Swaps in a nanobody against a Streptomyces anti-sigma factor antagonist

The surface this nanobody covers on its target, an anti-sigma factor antagonist from Streptomyces, consists of a beta strand, the helix beside it and a few residues near the C-terminus. It offers backbone for hydrogen bonding, nonpolar side chains for packing and several arginines. Every effect on binding described here comes from a computed assessment of computed structures, not from an experiment.

Target sequence: MTLAGEIDHDTGETLRRALEAPGPARVAVDMRQVTFMDSSGINLLLNGHHAATAAGGWLRLAAPSPTVLRTLQIVGVDEVIGCHPTLPDALDR

Starting nanobody sequence: QLQLVESGGGLVQAGGSMRLSCAASRNIANFDVGWHRQAPGKQRELVAKIIGNIYVIADSVKGRFTISRDNTKNTVYLQMNSLKVEDTAVYYCAAHDPETGLDYWGQGTQVTVSS

The predicted pose of the binder on its target:
């Protein structure tokens, strides 16, 4: 799976560590370095969304590129996971 | 060996703003970094954290506090806006090395918000 562009991220492991924080998980994923989105990346985000919601929190996406955003819209992920134009916007709402 | 030194704390009026800084003694670009706080008589709680490209924020400070980092300066920041009396606490910088599992903590900086 690749939320591509950032190989130094084990994105699944990174998300797991974020969701292990005490209390309700309130997670914003900075997508500025993500250049490509495939089905594995989409499933990872959806699983993270479900885990955060089950913990009483949220998962949101920040600053997806036009190409990535279009992919998310085509598969309908943007109807489930909030997509925001900037990281501060994702964290403020 | 890693040393973390917080600065920027002090006294501020409710509604005011303050920026905390945490200087690391060496490169921490691959570390998880964050801020915690402990008010008198309460348990230490997470305020905000950066894990790779993922940002975590406590519900009690969302919309008011912003964590950031500058890896060229090995520094982590906490911008605190619209401060409330309940934000009064000692604020601690923390770093976690995912390769070794070790955690590092600063000595803390006092933030006091007066009404």
């Amino acid at each position: 799976m690749t939320l591509a562009g950032e190989i130094d991220h084990d994105t699944g492991e990174t998300l797991r560590r974020a969701l292990e924080a005490p209390g309700p998980a309130r997670v914003a994923v900075d997508m500025r370095q993500v250049t490509f989105m495939d089905s594995s990346g989409i499933n990872l985000l959806l699983n993270g969304h479900h885990a955060a919601t089950a913990a009483g929190g949220w998962l949101r996406l920040a600053a997806p590129s036009p190409t990535v955003l279009r992919t998310l819209q085509i598969v309908g992920v943007d109807e489930v996971i909030g997509c925001h134009p900037t990281l501060p916007d994702a964290l403020d709402r | 060996q890693l040393q973390l030194v917080e600065s920027g704390g002090g006294l501020v009026q409710a509604g005011g703003s303050m920026r905390l800084s945490c200087a690391a003694s060496r490169n921490i670009a691959n570390f998880d970094v964050g801020w915690h706080r402990q008010a008198p008589g309460k348990q230490r709680e997470l305020v905000a954290k950066i894990i790779g490209n993922i940002y975590v924020i406590a519900d009690s400070v969302k919309g008011r506090f912003t964590i950031s980092r500058d890896n060229t300066k090995n520094t982590v920041y906490l911008q605190m806006n619209s401060l409330k009396v309940e934000d009064t606490a000692v604020y601690y910088c923390a770093a976690h090395d995912p390769e070794t599992g070790l955690d590092y903590w600063g000595q803390g900086t006092q933030v006091t918000v007066s009404s």

Numbering runs sequentially along each chain and follows no antibody scheme. At the start, the binder's CDR2 lies along the target strand, with N53, Y55 and I57 pairing backbone to backbone with target D30, A28 and R26. Binder I51, I54 and V56 rest against the helix, while binder D32 and D59 form salt bridges with target R17 and R26, respectively. Each design is made from the best one so far, called the reference, and compared with it.

Design 1. The D32G+N53Y variant versus the starting reference: the variant is predicted to bind more weakly. Glycine removes the CDR1 carboxylate that pairs with target R17, and tyrosine puts a large ring where asparagine hydrogen-bonds to the backbone of target D30. Either change could matter, but the variant has no reliable pose from which to read new contacts.

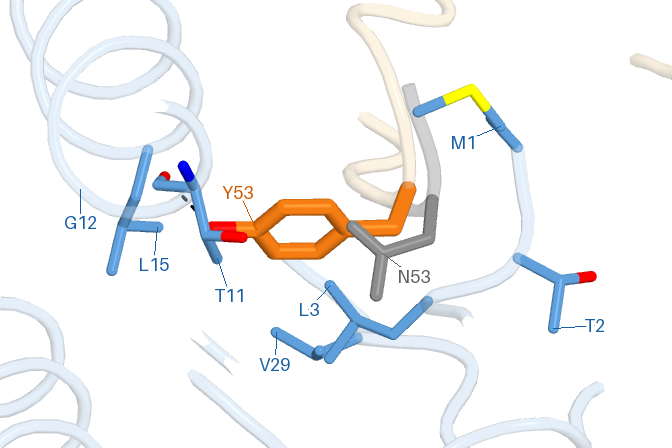
N53Y near target T11, L15 and V29, with the old side chain in gray, the new one in orange and target residues in blue. Here and below, any dashes link polar atoms that lie close in one sampled model; some don't hold up in repeat predictions, and the text doesn't count them.

Design 2. N53I+H96Y weakens predicted binding. Isoleucine cannot make asparagine's side-chain hydrogen bond to target D30, while binder H96, in CDR3, has no steady target contact to lose. The placement of this variant is uncertain, and the two effects cannot be separated.

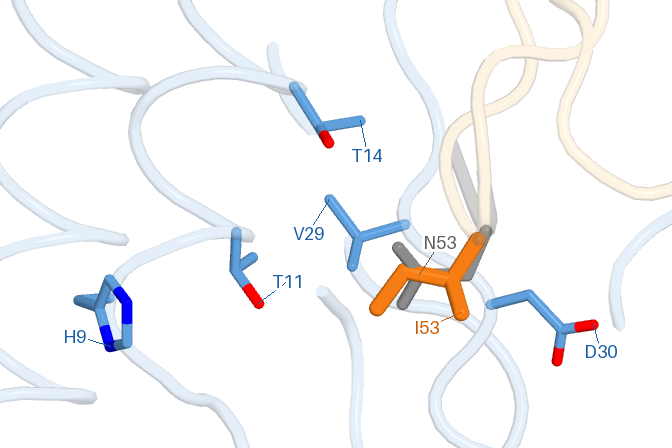
N53I with target T11, T14, V29 and D30.

Design 3. I51W+G52A in the binder: likely a far poorer binder than the reference, by the computation. I51 lies against T14, R17 and A18 of the target helix, and binder G52 only grazes T14. Both swaps add bulk, so crowding is plausible, though no dependable pose emerges to show it.

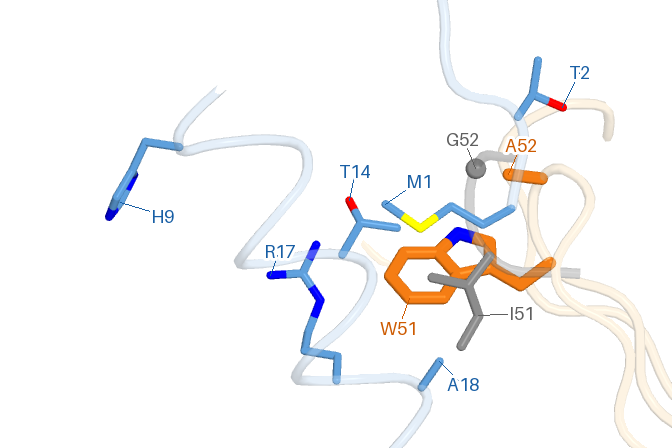
I51W+G52A beside target T14, R17 and A18.

Design 4. Applied to the reference, I51D+N53M+P98L is predicted to disfavor binding. Aspartate puts a charge into a packing position on the target helix, methionine lacks the amide that bonds to target D30, and leucine replaces a CDR3 proline that just brushes target R17. The new contacts are unresolved, including any pairing of the aspartate with R17.

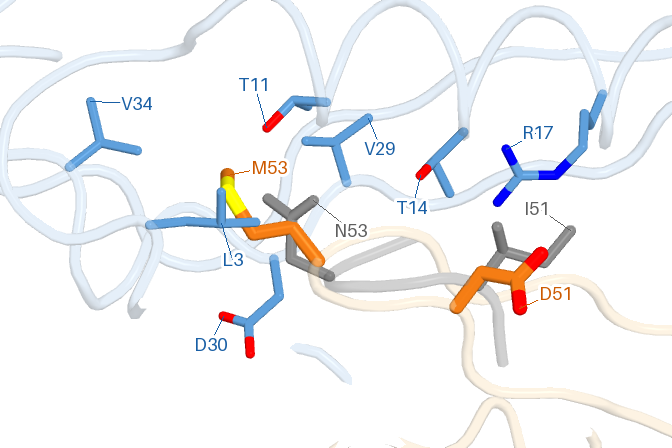
N53M+I51D with target T14, R17, V29 and D30.

Design 5. The I54Q+Y55N variant is expected to bind much more weakly than the reference. I54 nestles among target T14, L15, V27 and V29, between helix and strand, and the Y55 ring leans on target D30 and L87. Polar amides probably serve this packing poorly, although the variant cannot be placed with confidence.

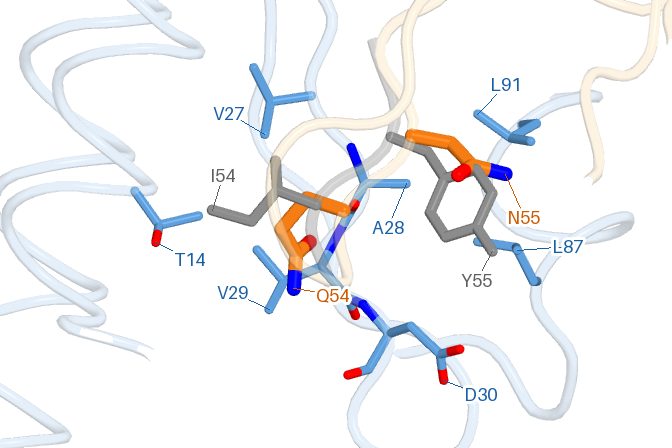
I54Q+Y55N laid onto the reference pose, with target T14, V27, V29, D30 and L87.

Design 6. Y55F+P98Y lowers the modelled binding strength. Phenylalanine keeps the ring that meets target D30 and L87 but drops its hydroxyl, while tyrosine puts a large aromatic group in CDR3 near target R17. With two swaps and no trustworthy pose, this does not establish that the hydroxyl is needed.

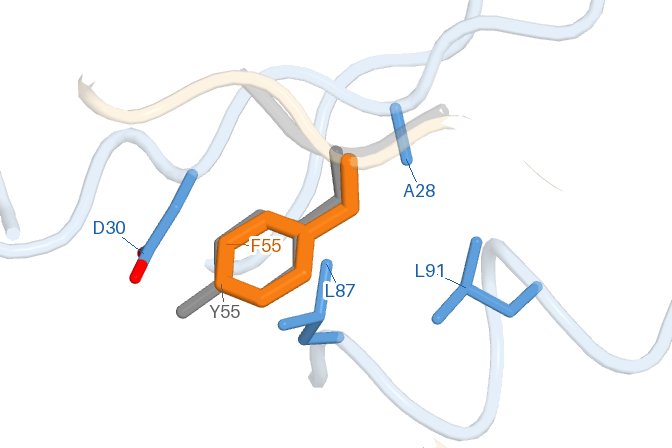
Y55F among target A28, D30, L87 and L91.

Design 7. I51Q in the binder: predicted to be a much poorer binder than the reference. This single swap ties the loss to position 51. Glutamine is close to isoleucine in size but polar and more flexible. Its contacts are undetermined, but the result suggests that target T14, A18 and the aliphatic stem of R17 prefer a nonpolar partner.

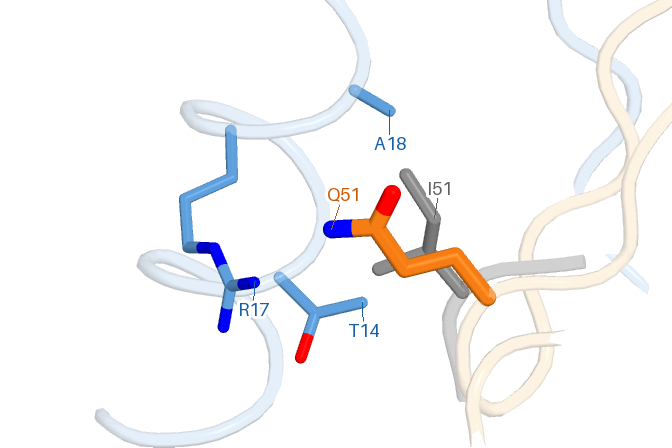
I51Q facing target T14, R17 and A18.

Design 8. Applied to the reference, I51L+I54L disfavors computed binding. Both side chains stay hydrophobic and keep their size, but their branch points move. Shape may therefore matter on the target helix or in the groove toward target V27 and V29. No settled pose shows which position is responsible.

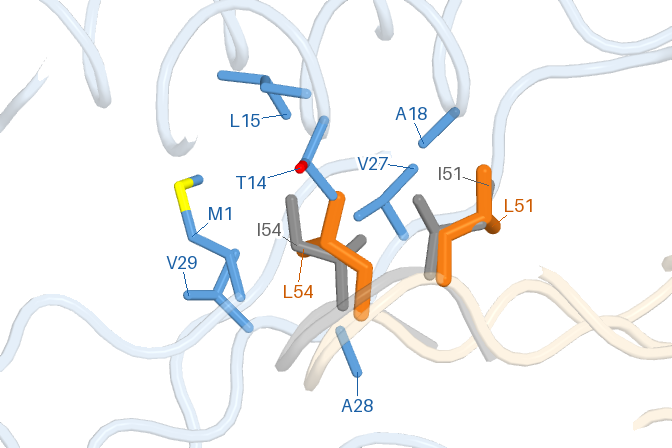
I54L+I51L with target T14, L15, A18, V27 and V29.

Design 9. The I51L+N53I+I57Y variant versus the reference: the variant is predicted to bind more tightly. L51 keeps the contacts with target T14, R17 and A18. I53 gives up the side-chain hydrogen bond but holds the backbone pairing with target D30 and lies against V29 and D30. Y57 keeps its backbone bond to target R26 and its contact with L91, but loses target W58. Elsewhere, binder I54 leaves target V29, and binder D59 shifts its packing from target R26 to P24. The added packing at 53 may help, but no swap is isolated. All three are carried forward as the new reference.

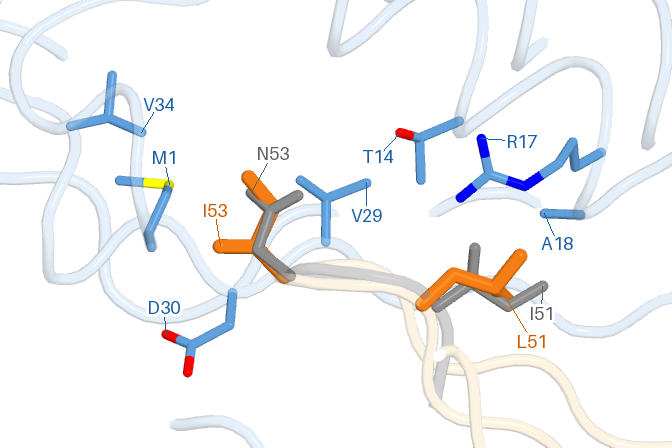
N53I+I51L near target T14, R17, A18, V29 and D30.

Design 10. L51Y+Y55I greatly weakens predicted binding. A ring replaces the leucine against the target helix, while the ring that reaches target L87 becomes a shorter, branched chain. There may be too much bulk at one site and too little reach at the other, but the binding geometry is too uncertain to tell.

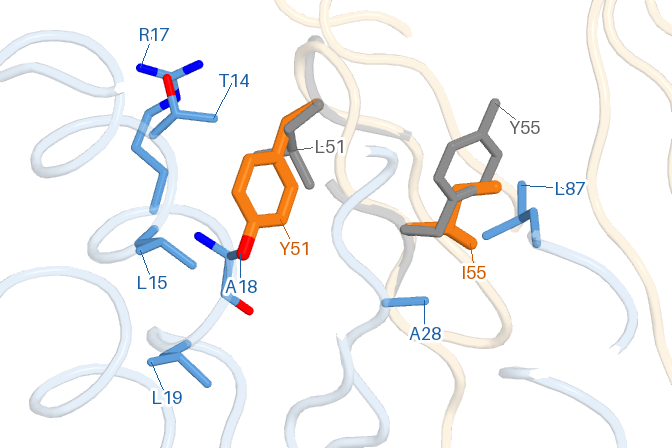
Y55I+L51Y laid onto the reference pose, with target T14, R17, A18, A28 and L87.

Design 11. L51I+Y55W in the binder: expected to be a far poorer binder than the reference. Isoleucine at 51 already fits the target helix in the starting design, so suspicion falls on the larger ring near target A28 and L87. That remains an inference, since the swaps come together and yield no convincing pose.

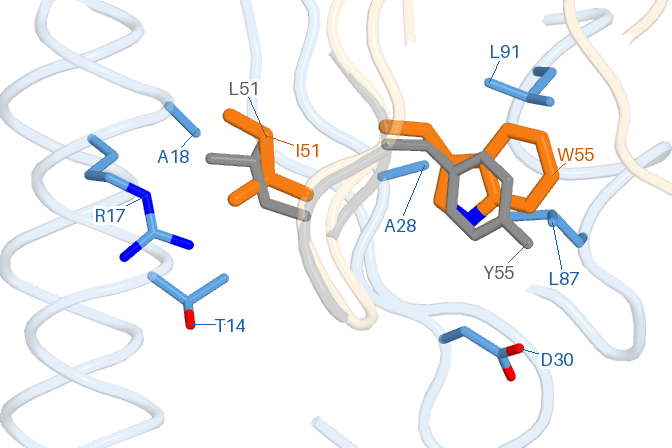
Y55W+L51I with target T14, R17, A18, A28, D30 and L87.

Design 12. Applied to the reference, L51W strongly disfavors modelled binding. Leucine's fit against target T14, R17 and A18 gives way to a complex with no well-defined arrangement. Tryptophan is probably too large here. Together with design 7, this suggests that position 51 needs moderate size as well as nonpolar character.

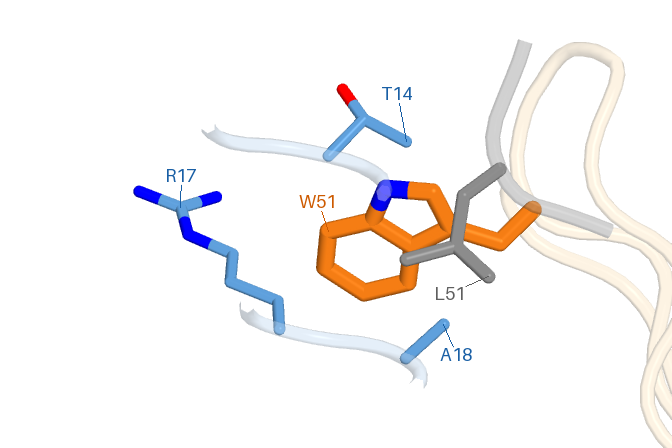
L51W facing target T14, R17 and A18.

Design 13. The K49W+P98E variant is computed to bind far more weakly than the reference. Binder K49 has no steady target contact and P98 only skims target R17, so the contacts do not explain the loss. A glutamate near an arginine could form a salt bridge, but there is no reliable pose to support one.

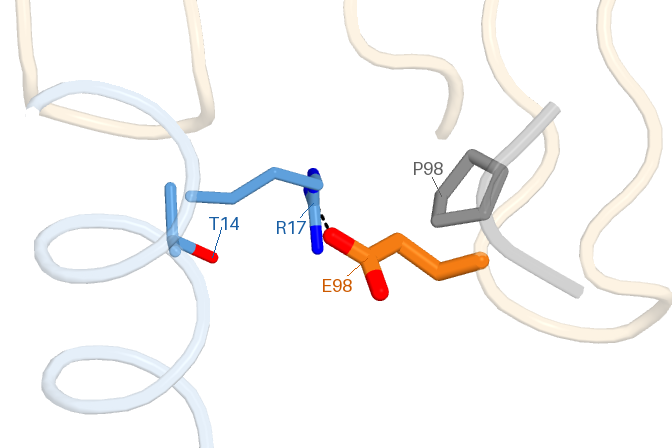
P98E with target T14 and R17.

Design 14. Y57E greatly improves predicted binding. Like tyrosine, glutamate pairs with the backbone of target R26 and touches L91. It also lies along R26 and forms salt bridges with both R26 and target R93. Because this is the only swap, the gain belongs to position 57, most plausibly because a negative charge complements the two arginines as neither tyrosine nor isoleucine can. E57 joins the reference.

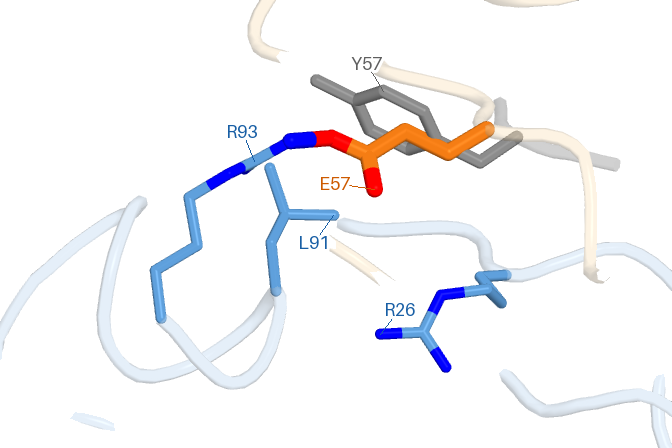
Y57E among target R26, L91 and R93.

Design 15. G52S+I53N in the binder: predicted to be a far better binder than the reference. The restored asparagine gives up contact with target V29 but again hydrogen-bonds to the backbone of D30, on top of the main-chain pairing. S52 lightly touches target T14, where glycine has no steady contact. Further along, binder I54 regains target V29, V56 reaches target V27 and D59 gains a backbone bond to target P24, while Y55 loses contact with target D30. CDR2 appears to sit more closely along the strand, though neither swap can take sole credit. Both are carried forward.

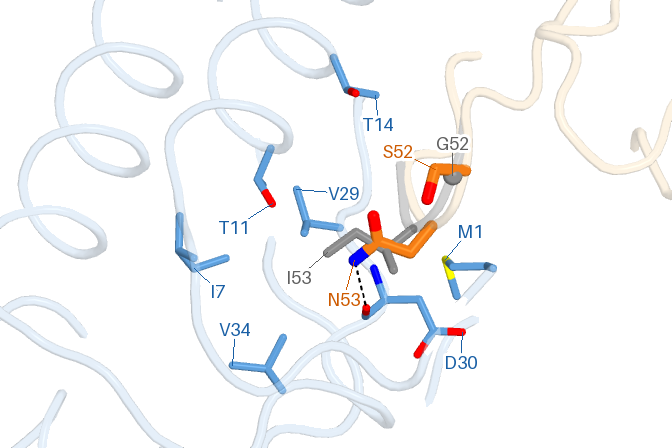
I53N+G52S near target T11, T14, V29 and D30.

Design 16. Applied to this reference, N53I+E57I+L102R is expected to disfavor binding strongly. I53 trades the side-chain hydrogen bond to target D30 for contact with V29. I57 touches target L91 but cannot form the salt bridges to R26 and R93. Binder I54 loses target V29, and V56 loses target A18 and V27. Binder D59 pairs with target R26 again, apparently without making up the difference. Position 102, in CDR3, has no steady target contact before or after.

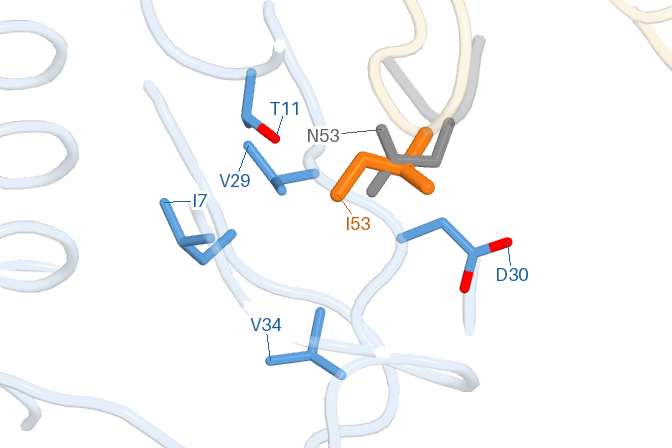
N53I with target I7, T11, V29, D30 and V34.

Design 17. The S52R+E57I+G101R variant versus the reference: the variant is predicted to bind much more weakly. R52 gains contacts, resting on target D10 and T14 and hydrogen-bonding to the D10 backbone, while R101 in CDR3 finds no steady partner. However, both E57 salt bridges disappear, binder D59 moves from target P24 to R26, and binder V56 leaves target V27. The missing glutamate is a likely cause, although the added arginines may contribute.

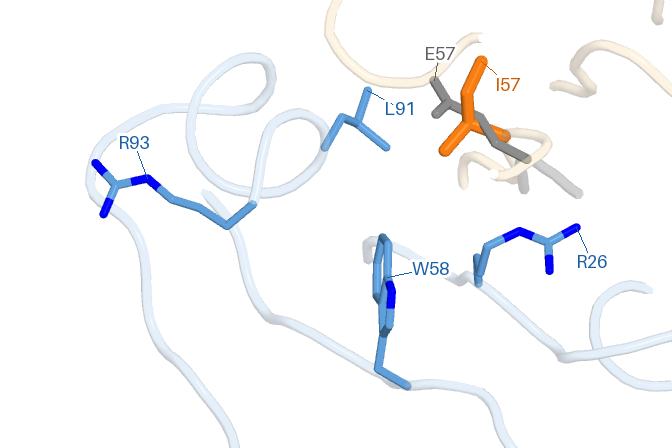
E57I among target R26, W58, L91 and R93.

Design 18. N53I+E57I sharply weakens computed binding. Both positions keep their backbone pairing, but the side-chain bond to target D30 and the E57 salt bridges to target R26 and R93 are gone. Binder I54 and V56 also lose target V29 and V27. The contacts I57 makes with target W58 and L91 seem a poor substitute. This is design 16 without L102R, so that arginine is not needed for a large loss.

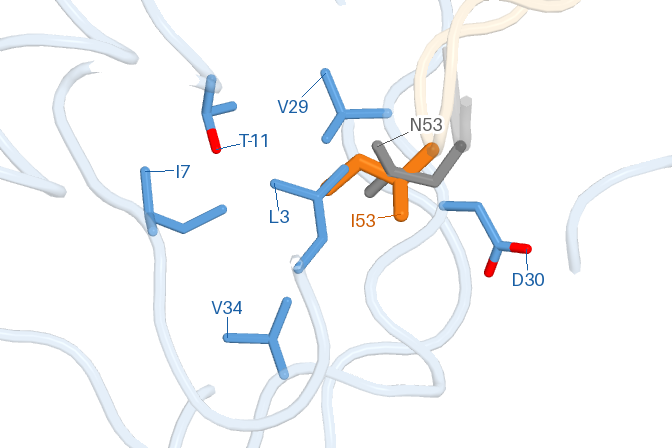
N53I near target L3, I7, T11, V29 and D30.

Design 19. S52R+A58R+P98V in the binder: by prediction, likely a far poorer binder than the reference. All three original residues sit at the fringe of the interface, with S52 by target T14, A58 by target P24 and R26, and P98 by target R17. An arginine at 58 might crowd the target loop or repel R26, but the variant's position is too uncertain to assign a cause.

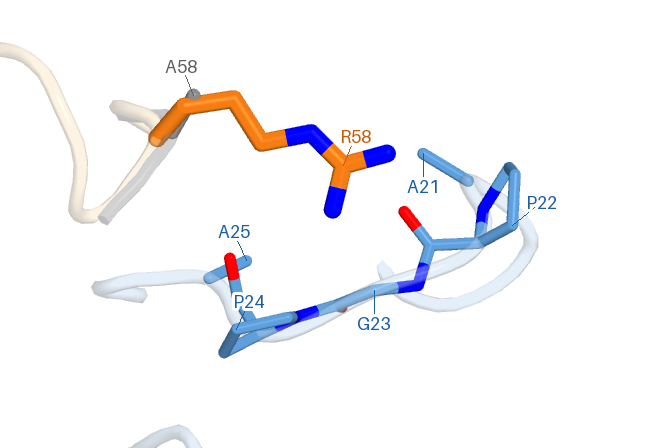
A58R laid onto the reference pose, with target A21 through A25.

The best design overall is design 15. It differs from the start by I51L+G52S+I57E and is predicted to bind far more tightly.

Final nanobody sequence: QLQLVESGGGLVQAGGSMRLSCAASRNIANFDVGWHRQAPGKQRELVAKILSNIYVEADSVKGRFTISRDNTKNTVYLQMNSLKVEDTAVYYCAAHDPETGLDYWGQGTQVTVSS

Its interface is modelled with confidence. CDR2 pairs with the target strand, and binder D59 extends the backbone bonding to target P24. Binder D32 keeps its salt bridge to target R17, and framework residues F65 and T66 hydrogen-bond to target R93.

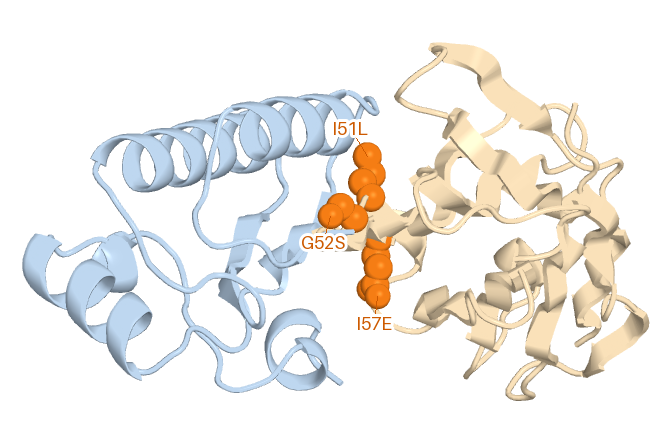
The whole final complex, with the target in pale blue, the binder in pale orange and the side chains that differ from the start as orange spheres.

For this target, the predictions favor a binder whose backbone at positions 53, 55 and 57 pairs with target D30, A28 and R26. The clearest side-chain preferences are glutamate at 57, to engage target R26 and R93, and a medium-sized aliphatic residue at 51, leucine or isoleucine, against the helix. With less certainty, because the evidence comes from combined swaps, they favor serine at 52 together with asparagine at 53, isoleucine at 54 between helix and strand, and tyrosine at 55 toward target L87. Binder V56 and D32 supply further packing and a salt bridge, though neither is tested alone.

The predictions argue against polar or bulky aromatic residues at 51, polar amides at 54 and 55 together, and giving up the charge at 57 for hydrophobic contact. No design that alters CDR3 or adds an arginine comes out ahead, although each of those carries other swaps too.